A tryptophan lies between a lysine and a methionine at this site on the target, an MmcQ/YjbR family DNA-binding protein. Nearby, strands offer hydrophobic side chains and a loop offers histidines, an asparagine and an arginine.

The target sequence is: MTGDEIRKIAFKIASQLPKSELDYPFGEDIPVFKVLGKVFMLSFDLQGQKVINLKVQPEHGEMLRDVYPSIRVGYHMNKRHWISVYEAEQIDANFIQDLVETSYELVSKTLTKAQKQILAIHQHT

The starting design, a helical minibinder of 80 residues, is: PLSPEAKRLLREARRINDKIARFATTDEAARYARDGEAAIERLERSRDPNPEVMFAIMLLFVNLDNAPFDDPERDAYDAN

Folding the sequences together gives this model.
């Protein structure tokens, strides 16, 4: 998949997640997806490449970086808990969906008790 | 030199990172705080253009907000 294709799929999935909001805190070039104020995906250009940053479980992130050359440690983020996904031919739509959904779930675990209750109510509507 | 906004944000990032370090009960949380301190120090000395510094600071805040520690103020209960 090209970087544009990865970005389109990731945006579609992220926008459909409960209480997901798109924001541009650093300008139109850096779309940021948040759940109740917490960032779970960023999209930006780096040296002409389209990149997305996602949260991962550390052991899963290590495996992903070992297997996929296009998956690297999160740009300016914790090397164990975040990855950067670059364009690659070996990455498909289901793979991107799983990564985005996992990042959302991991970030949602860091929400306050009140925020988790808000999220649970929304999901039952 | 850093903009006034970047300096203010780095002071706040340091406050959050110091809390992580203070309340770290695991090796992972302690490592997180050490990595955060190093990142803050690099940005304080940065000579990059302000938009690049601000982007790096933004990513730093995302990282700190997701630190693996029990913030005693996050889910505080009234303990009567």
């Amino acid at each position: 998949m090209t970087g544009d294709e990865i970005r389109k799929i990731a945006f579609k999935i992220a926008s459909q997640l409960p209480k997901s909001e798109l924001d541009y805190p650093f300008g139109e070039d850096i779309p940021v997806f948040k759940v109740l104020g917490k960032v779970f995906m960023l999209s930006f250009d780096l040296q002409g490449q389209k990149v997305i940053n996602l949260k991962v479980q550390p052991e899963h992130g290590e495996m992903l970086r070992d297997v996929y050359p296009s998956i690297r440690v999160g740009y300016h983020m914790n090397k164990r808990h975040w990855i950067s996904v670059y364009e690659a031919e070996q990455i498909d739509a289901n793979f991107i969906q799983d990564l985005v959904e996992t990042s959302y779930e991991l970030v949602s675990k860091t929400l306050t008790k009140a925020q988790k209750q808000i999220l649970a109510i929304h999901q039952h509507t | 030199p850093l903009s006034p906004e970047a300096k203010r944000l780095l002071r706040e990032a340091r406050r959050i990172n110091d809390k992580i370090a203070r309340f770290a009960t695991t090796d992972e949380a302690a490592r997180y705080a050490r990595d955060g301190e190093a990142a803050i120090e690099r940005l304080e000395r940065s000579r990059d253009p302000n938009p690049e510094v601000m982007f790096a600071i933004m990513l730093l805040f995302v990282n700190l907000d997701n630190a693996p520690f029990d913030d005693p103020e996050r889910d505080a209960y009234d303990a009567n």

The binder's third helix lays F55, L59 and V62 across the target, from I30 and F44 to that tryptophan, W82. Its second helix meets the target loop at N78, R80 and H81. Every structure here, and every gain, loss or tie, is computed rather than measured.

## Design 1: E28Y and L60S

The computed result for E28Y with L60S is far weaker binding. Binder E28 forms a salt bridge with target R80 and a hydrogen bond with H81, while binder L60 only grazes target H76. Tyrosine cannot keep the salt bridge, a plausible cost, but the variant has no reliable placement to confirm it.

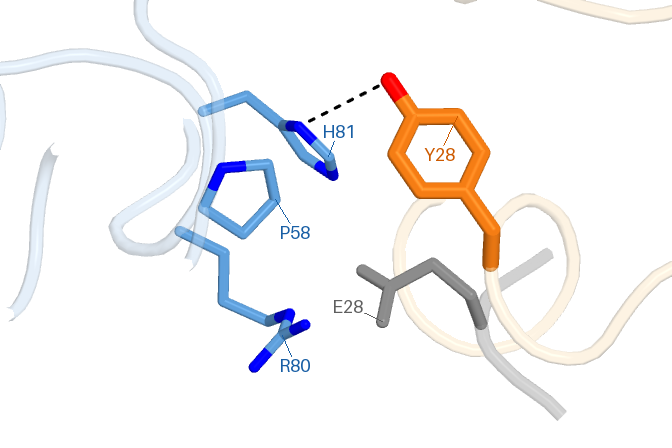
E28Y beside target R80 and H81, with the old side chain gray, the new one orange and target residues blue. The close-ups each come from a single predicted structure, whose polar contacts are dashed; the discussion ignores those that don't recur across predictions.

## Design 2: R31W and F55W

Should R31W and F55W be made, recognition is predicted to deteriorate. Binder W31 removes a positive charge from beside target R80, which looks helpful. Binder W55 keeps target I30 and F44 but trades Y75 for F26 and L42, so the larger ring may sit less comfortably. Neither replacement is tested alone.

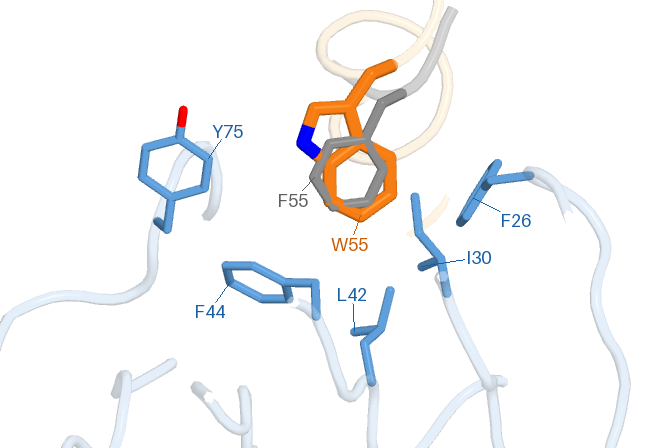
F55W among target F26, I30, L42, F44 and Y75.

## Design 3: E28S, L59K and V62L

Grafting E28S, L59K and V62L onto the working design greatly loosens its modelled grip. Binder L59 normally rests against target L42, Y75 and H76, and binder V62 against target V39, M77 and W82. The new arrangement is uncertain, but I suspect this largely hydrophobic patch resists charge or crowding. Serine also gives up the salt bridge to target R80.

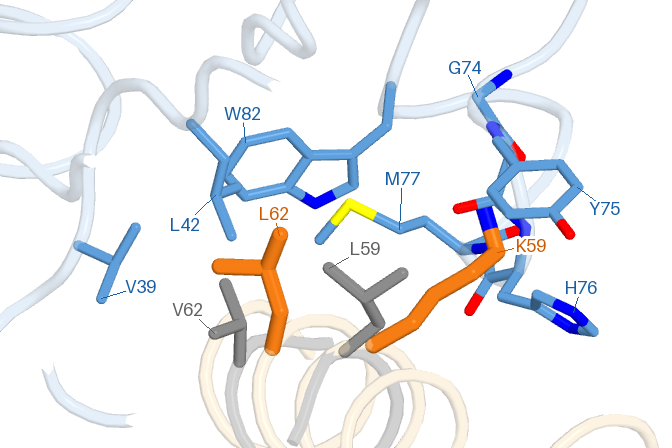
V62L and L59K laid onto the earlier pose, near target V39, L42, H76, M77 and W82.

## Design 4: D35Q, N66E and R74L

Swap in D35Q, N66E and R74L and the predicted binder ends up far weaker. Binder N66 has the most to lose, since it hydrogen-bonds to target K55 and leans on W82. Binder D35 brushes target N78, and binder R74 touches target T112. No dependable structure emerges to apportion the blame.

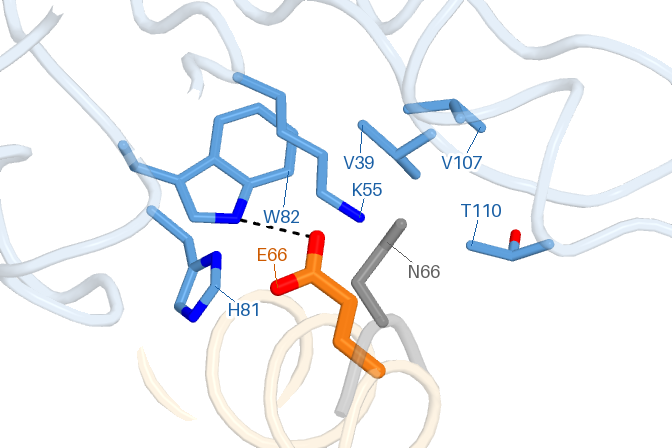
N66E near target K55 and W82.

## Design 5: N63H and Y77F

For N63H with Y77F, computed binding falls sharply. Binder N63 fits against target M77 and hydrogen-bonds to the backbone of N78, whereas binder Y77 has no lasting contact. A histidine ring may be too bulky so near the backbone, though the variant cannot be placed with confidence.

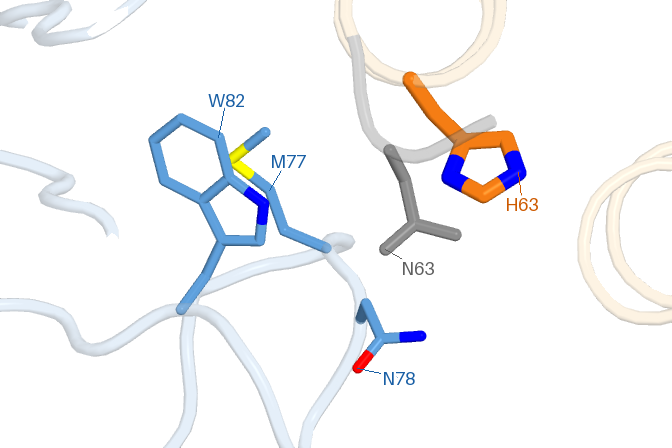
N63H beside target M77, N78 and W82.

## Design 6: F55W and N66A

If F55W and N66A are made, recognition is expected to worsen. Alanine lacks the amide that binder N66 offers target K55, and tryptophan again enlarges the ring facing target I30 and F44. Either could matter, and the new contacts are unresolved.

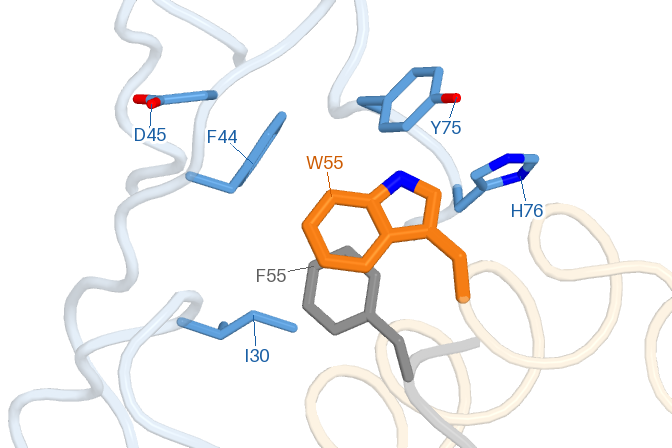
F55W near target I30, F44, Y75 and H76.

## Design 7: M58H, L59A and N63I

Adding M58H, L59A and N63I loosens the predicted grip severely. Histidine changes the partner of target F26, alanine shortens a central hydrophobic side chain, and isoleucine has no polar group for the backbone of target N78. With no trustworthy pose, these remain candidate causes.

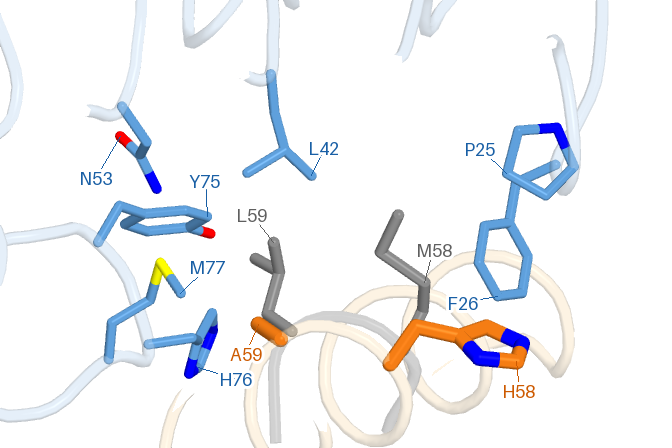
M58H and L59A laid onto the earlier pose, near target F26, L42, Y75 and H76.

## Design 8: L59G and N66V

With L59G and N66V swapped in, the binder is modelled as weaker. Binder G59 only skims target H76 and M77, and binder V66 loses the hydrogen bond to target K55. The pose shifts: binder E52 finds target Y75, but binder E28 lets go of target R80 and H81. The two original side chains probably help hold the binder in register.

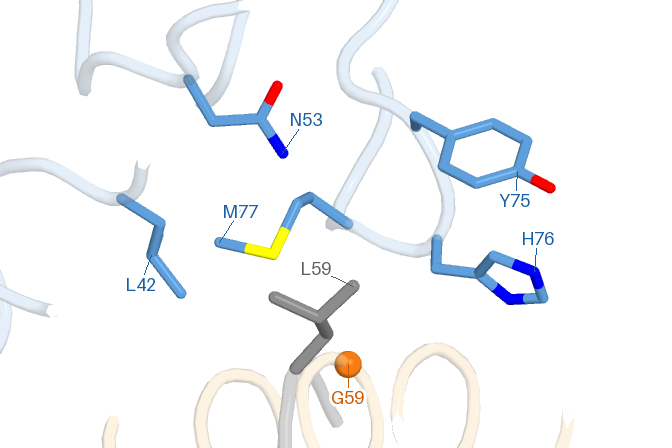
L59G facing target L42, Y75, H76 and M77.

## Design 9: P49S, M58D and N66D

Computed binding with P49S, M58D and N66D is essentially unaltered. Binder D58 still touches target F26, and binder D66 makes a salt bridge to target K55 and a hydrogen bond to W82. Position 49 stays out of contact. The new bonds bring no net gain, so the starting sequence remains the working design.

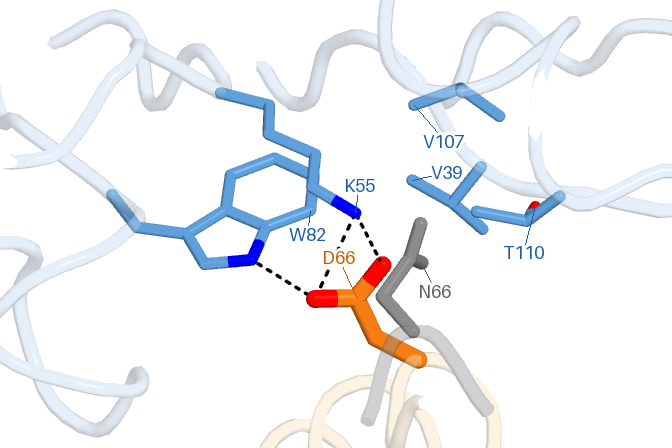
N66D beside target K55 and W82.

## Design 10: M58H and N63D

Should M58H and N63D be made, predicted recognition improves, and this becomes the working design. Binder H58 lies against target F26, as methionine did. Binder D63, close to asparagine in size, keeps target M77 and the N78 backbone bond while adding a hydrogen bond to W82. A carboxylate suits that indole NH, but either replacement could supply the gain.

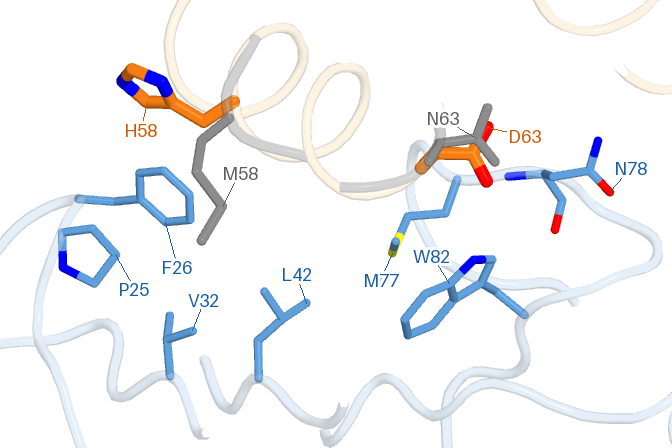
N63D and M58H with target F26, M77, N78 and W82.

## Design 11: F55W, L59R and A76E

Grafting on F55W, L59R and A76E greatly weakens the expected grip. Binder position 76 had no steady contact, and the variant's pose is unclear. Arginine at 59, like lysine before it, aims a charge toward target L42, a likely penalty alongside the enlarged ring at 55.

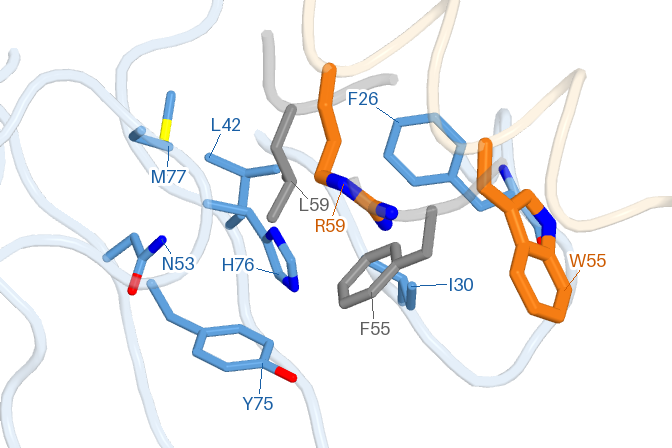
L59R and F55W near target F26, I30, L42, Y75 and H76.

## Design 12: H58L, N66R and P68S

Swap in H58L, N66R and P68S and the binder is predicted to be much weaker. Arginine would put a positive charge beside target K55, where asparagine made hydrogen bonds. Repulsion is only an inference, since the pose is unsettled and the other replacements alter side chains touching target F26 and H81.

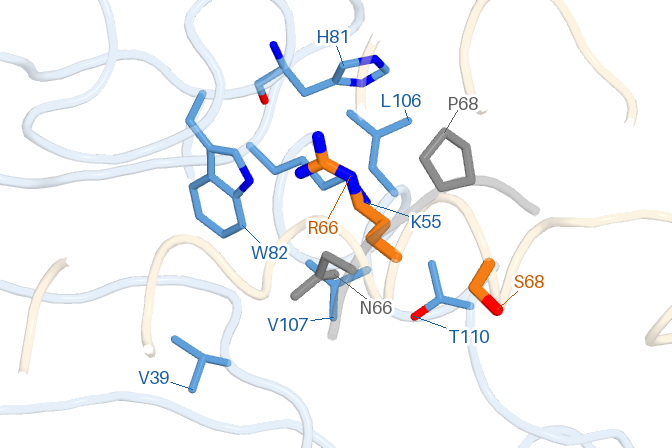
N66R and P68S laid onto the earlier pose, near target K55, H81 and W82.

## Design 13: A30K, D35E and N66D

A30K, D35E and N66D together give weaker computed binding. Binder E35 keeps a hydrogen bond to target N78 and gains a salt bridge to R80, while binder K30 makes no stable contact. This time binder D66 only grazes target K55 and W82. Losing the asparagine's hydrogen bonds may outweigh the new ion pair.

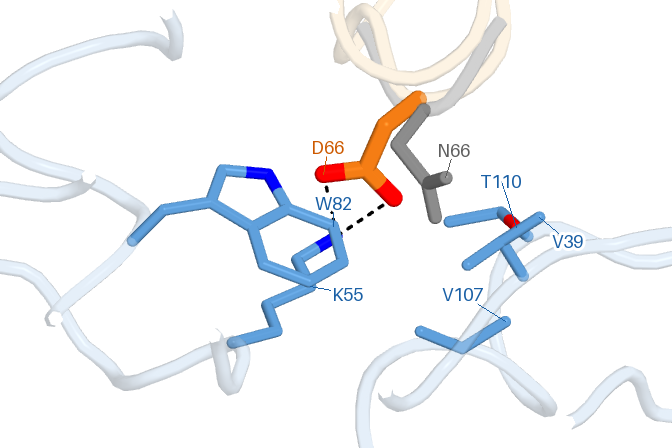
N66D with target K55, W82, V107 and T110.

## Design 14: H58N and D63N

If H58N and D63N are made, recognition is predicted to continue about unaltered. Binder N58 still meets target F26, while binder N63 loses the bond to target W82. That makes the bond doubtful as the sole explanation for design 10. The working design keeps H58 and D63.

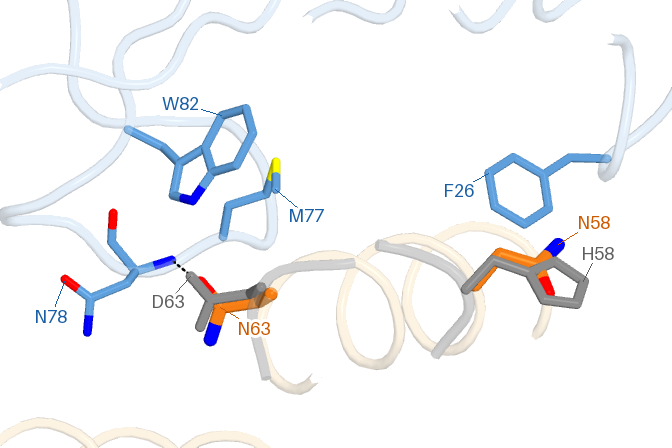
D63N and H58N with target F26, M77, N78 and W82.

## Design 15: A30K, N50Y and D70S

Grafting A30K, N50Y and D70S onto the working design greatly improves its modelled grip, and all three are carried forward. None of these positions steadily touches the target, before or after. Elsewhere, binder L59 trades target Y75 for M77, binder R74 gains target T110, and binder N66 leaves target W82. These small shifts do not explain so large a gain.

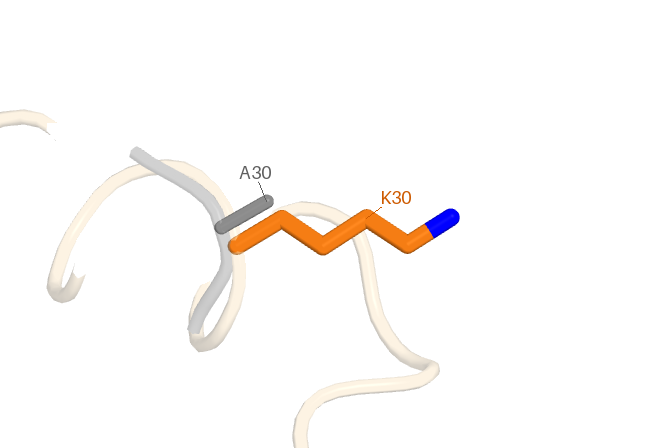
A30K, with no target residue close enough to be drawn.

## Design 16: Y32T, D35L and F55L

Swap in Y32T, D35L and F55L and the expected binder ends up far weaker. Binder T32 hydrogen-bonds to target N78 but gives up H81, and binder L35 loses its own bond to N78. Binder L55 no longer reaches target L42 or H76, and binder D63 loses its bond to target W82. Removing both aromatic rings probably leaves the surface less well filled.

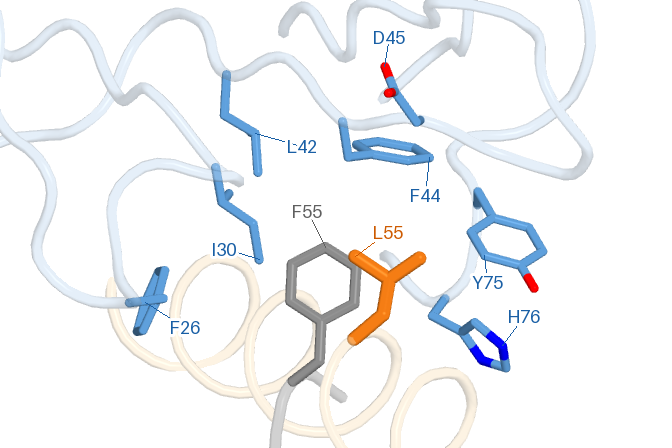
F55L among target I30, L42, F44, Y75 and H76.

## Design 17: R31W, F55Y and D65Y

Computed binding for R31W, F55Y and D65Y is far weaker. Binder W31 stays against target R80, but binder Y55 retains only target I30, perhaps because its hydroxyl fits the hydrophobic patch poorly. Binder Y65 loses both the salt bridge and the backbone hydrogen bond to target K38.

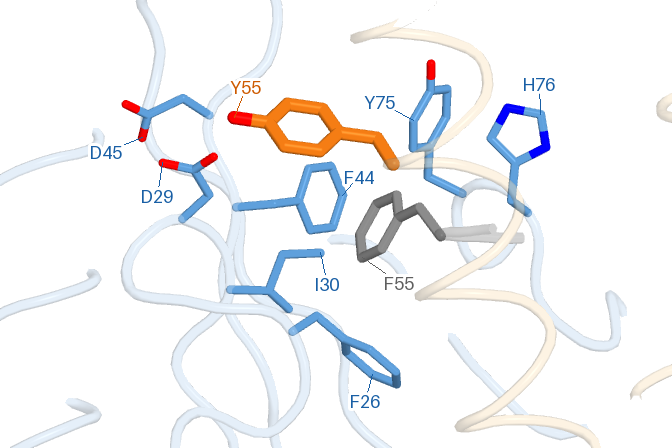
F55Y near target I30, F44, Y75 and H76.

## What the target wants

Design 15 is the best overall, predicted to bind far better than the start. It carries A30K, N50Y, M58H, N63D and D70S.

Its sequence is: PLSPEAKRLLREARRINDKIARFATTDEAKRYARDGEAAIERLERSRDPYPEVMFAIHLLFVDLDNAPFSDPERDAYDAN

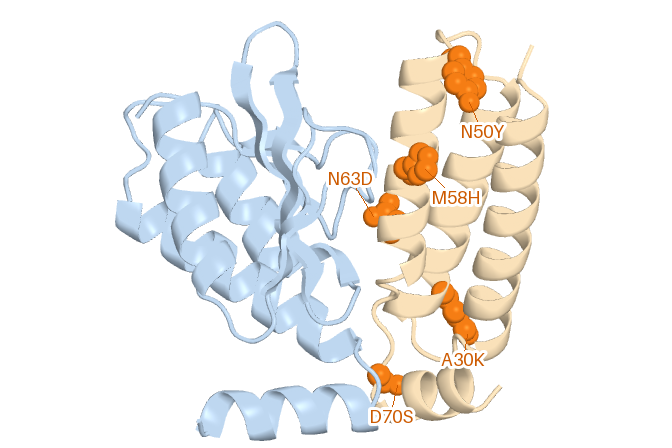
The final complex, with the target pale blue, the binder pale orange and side chains that differ from the start as orange spheres.

The predictions favor a hydrophobic centre on the binder's third helix: phenylalanine at 55, leucine at 59 and valine at 62. Beside it they favor compact polar residues, with aspartate or asparagine at 63 for the target's N78 backbone, aspartate at 65 for target K38, and asparagine at 66 for target K55. Binder E28, Y32 and D35 hold the target loop at N78, R80 and H81, while position 58 accepts several polar side chains against target F26.

The predictions disfavor designs that alter the ring at 55, put a positive charge or a tiny residue at 59, add bulk at 63 or 66, or remove the acid at 28 or 65. Every replacement came with others, so these preferences are inferred. Positions outside the interface also deserve attention, since the largest predicted gain comes from there.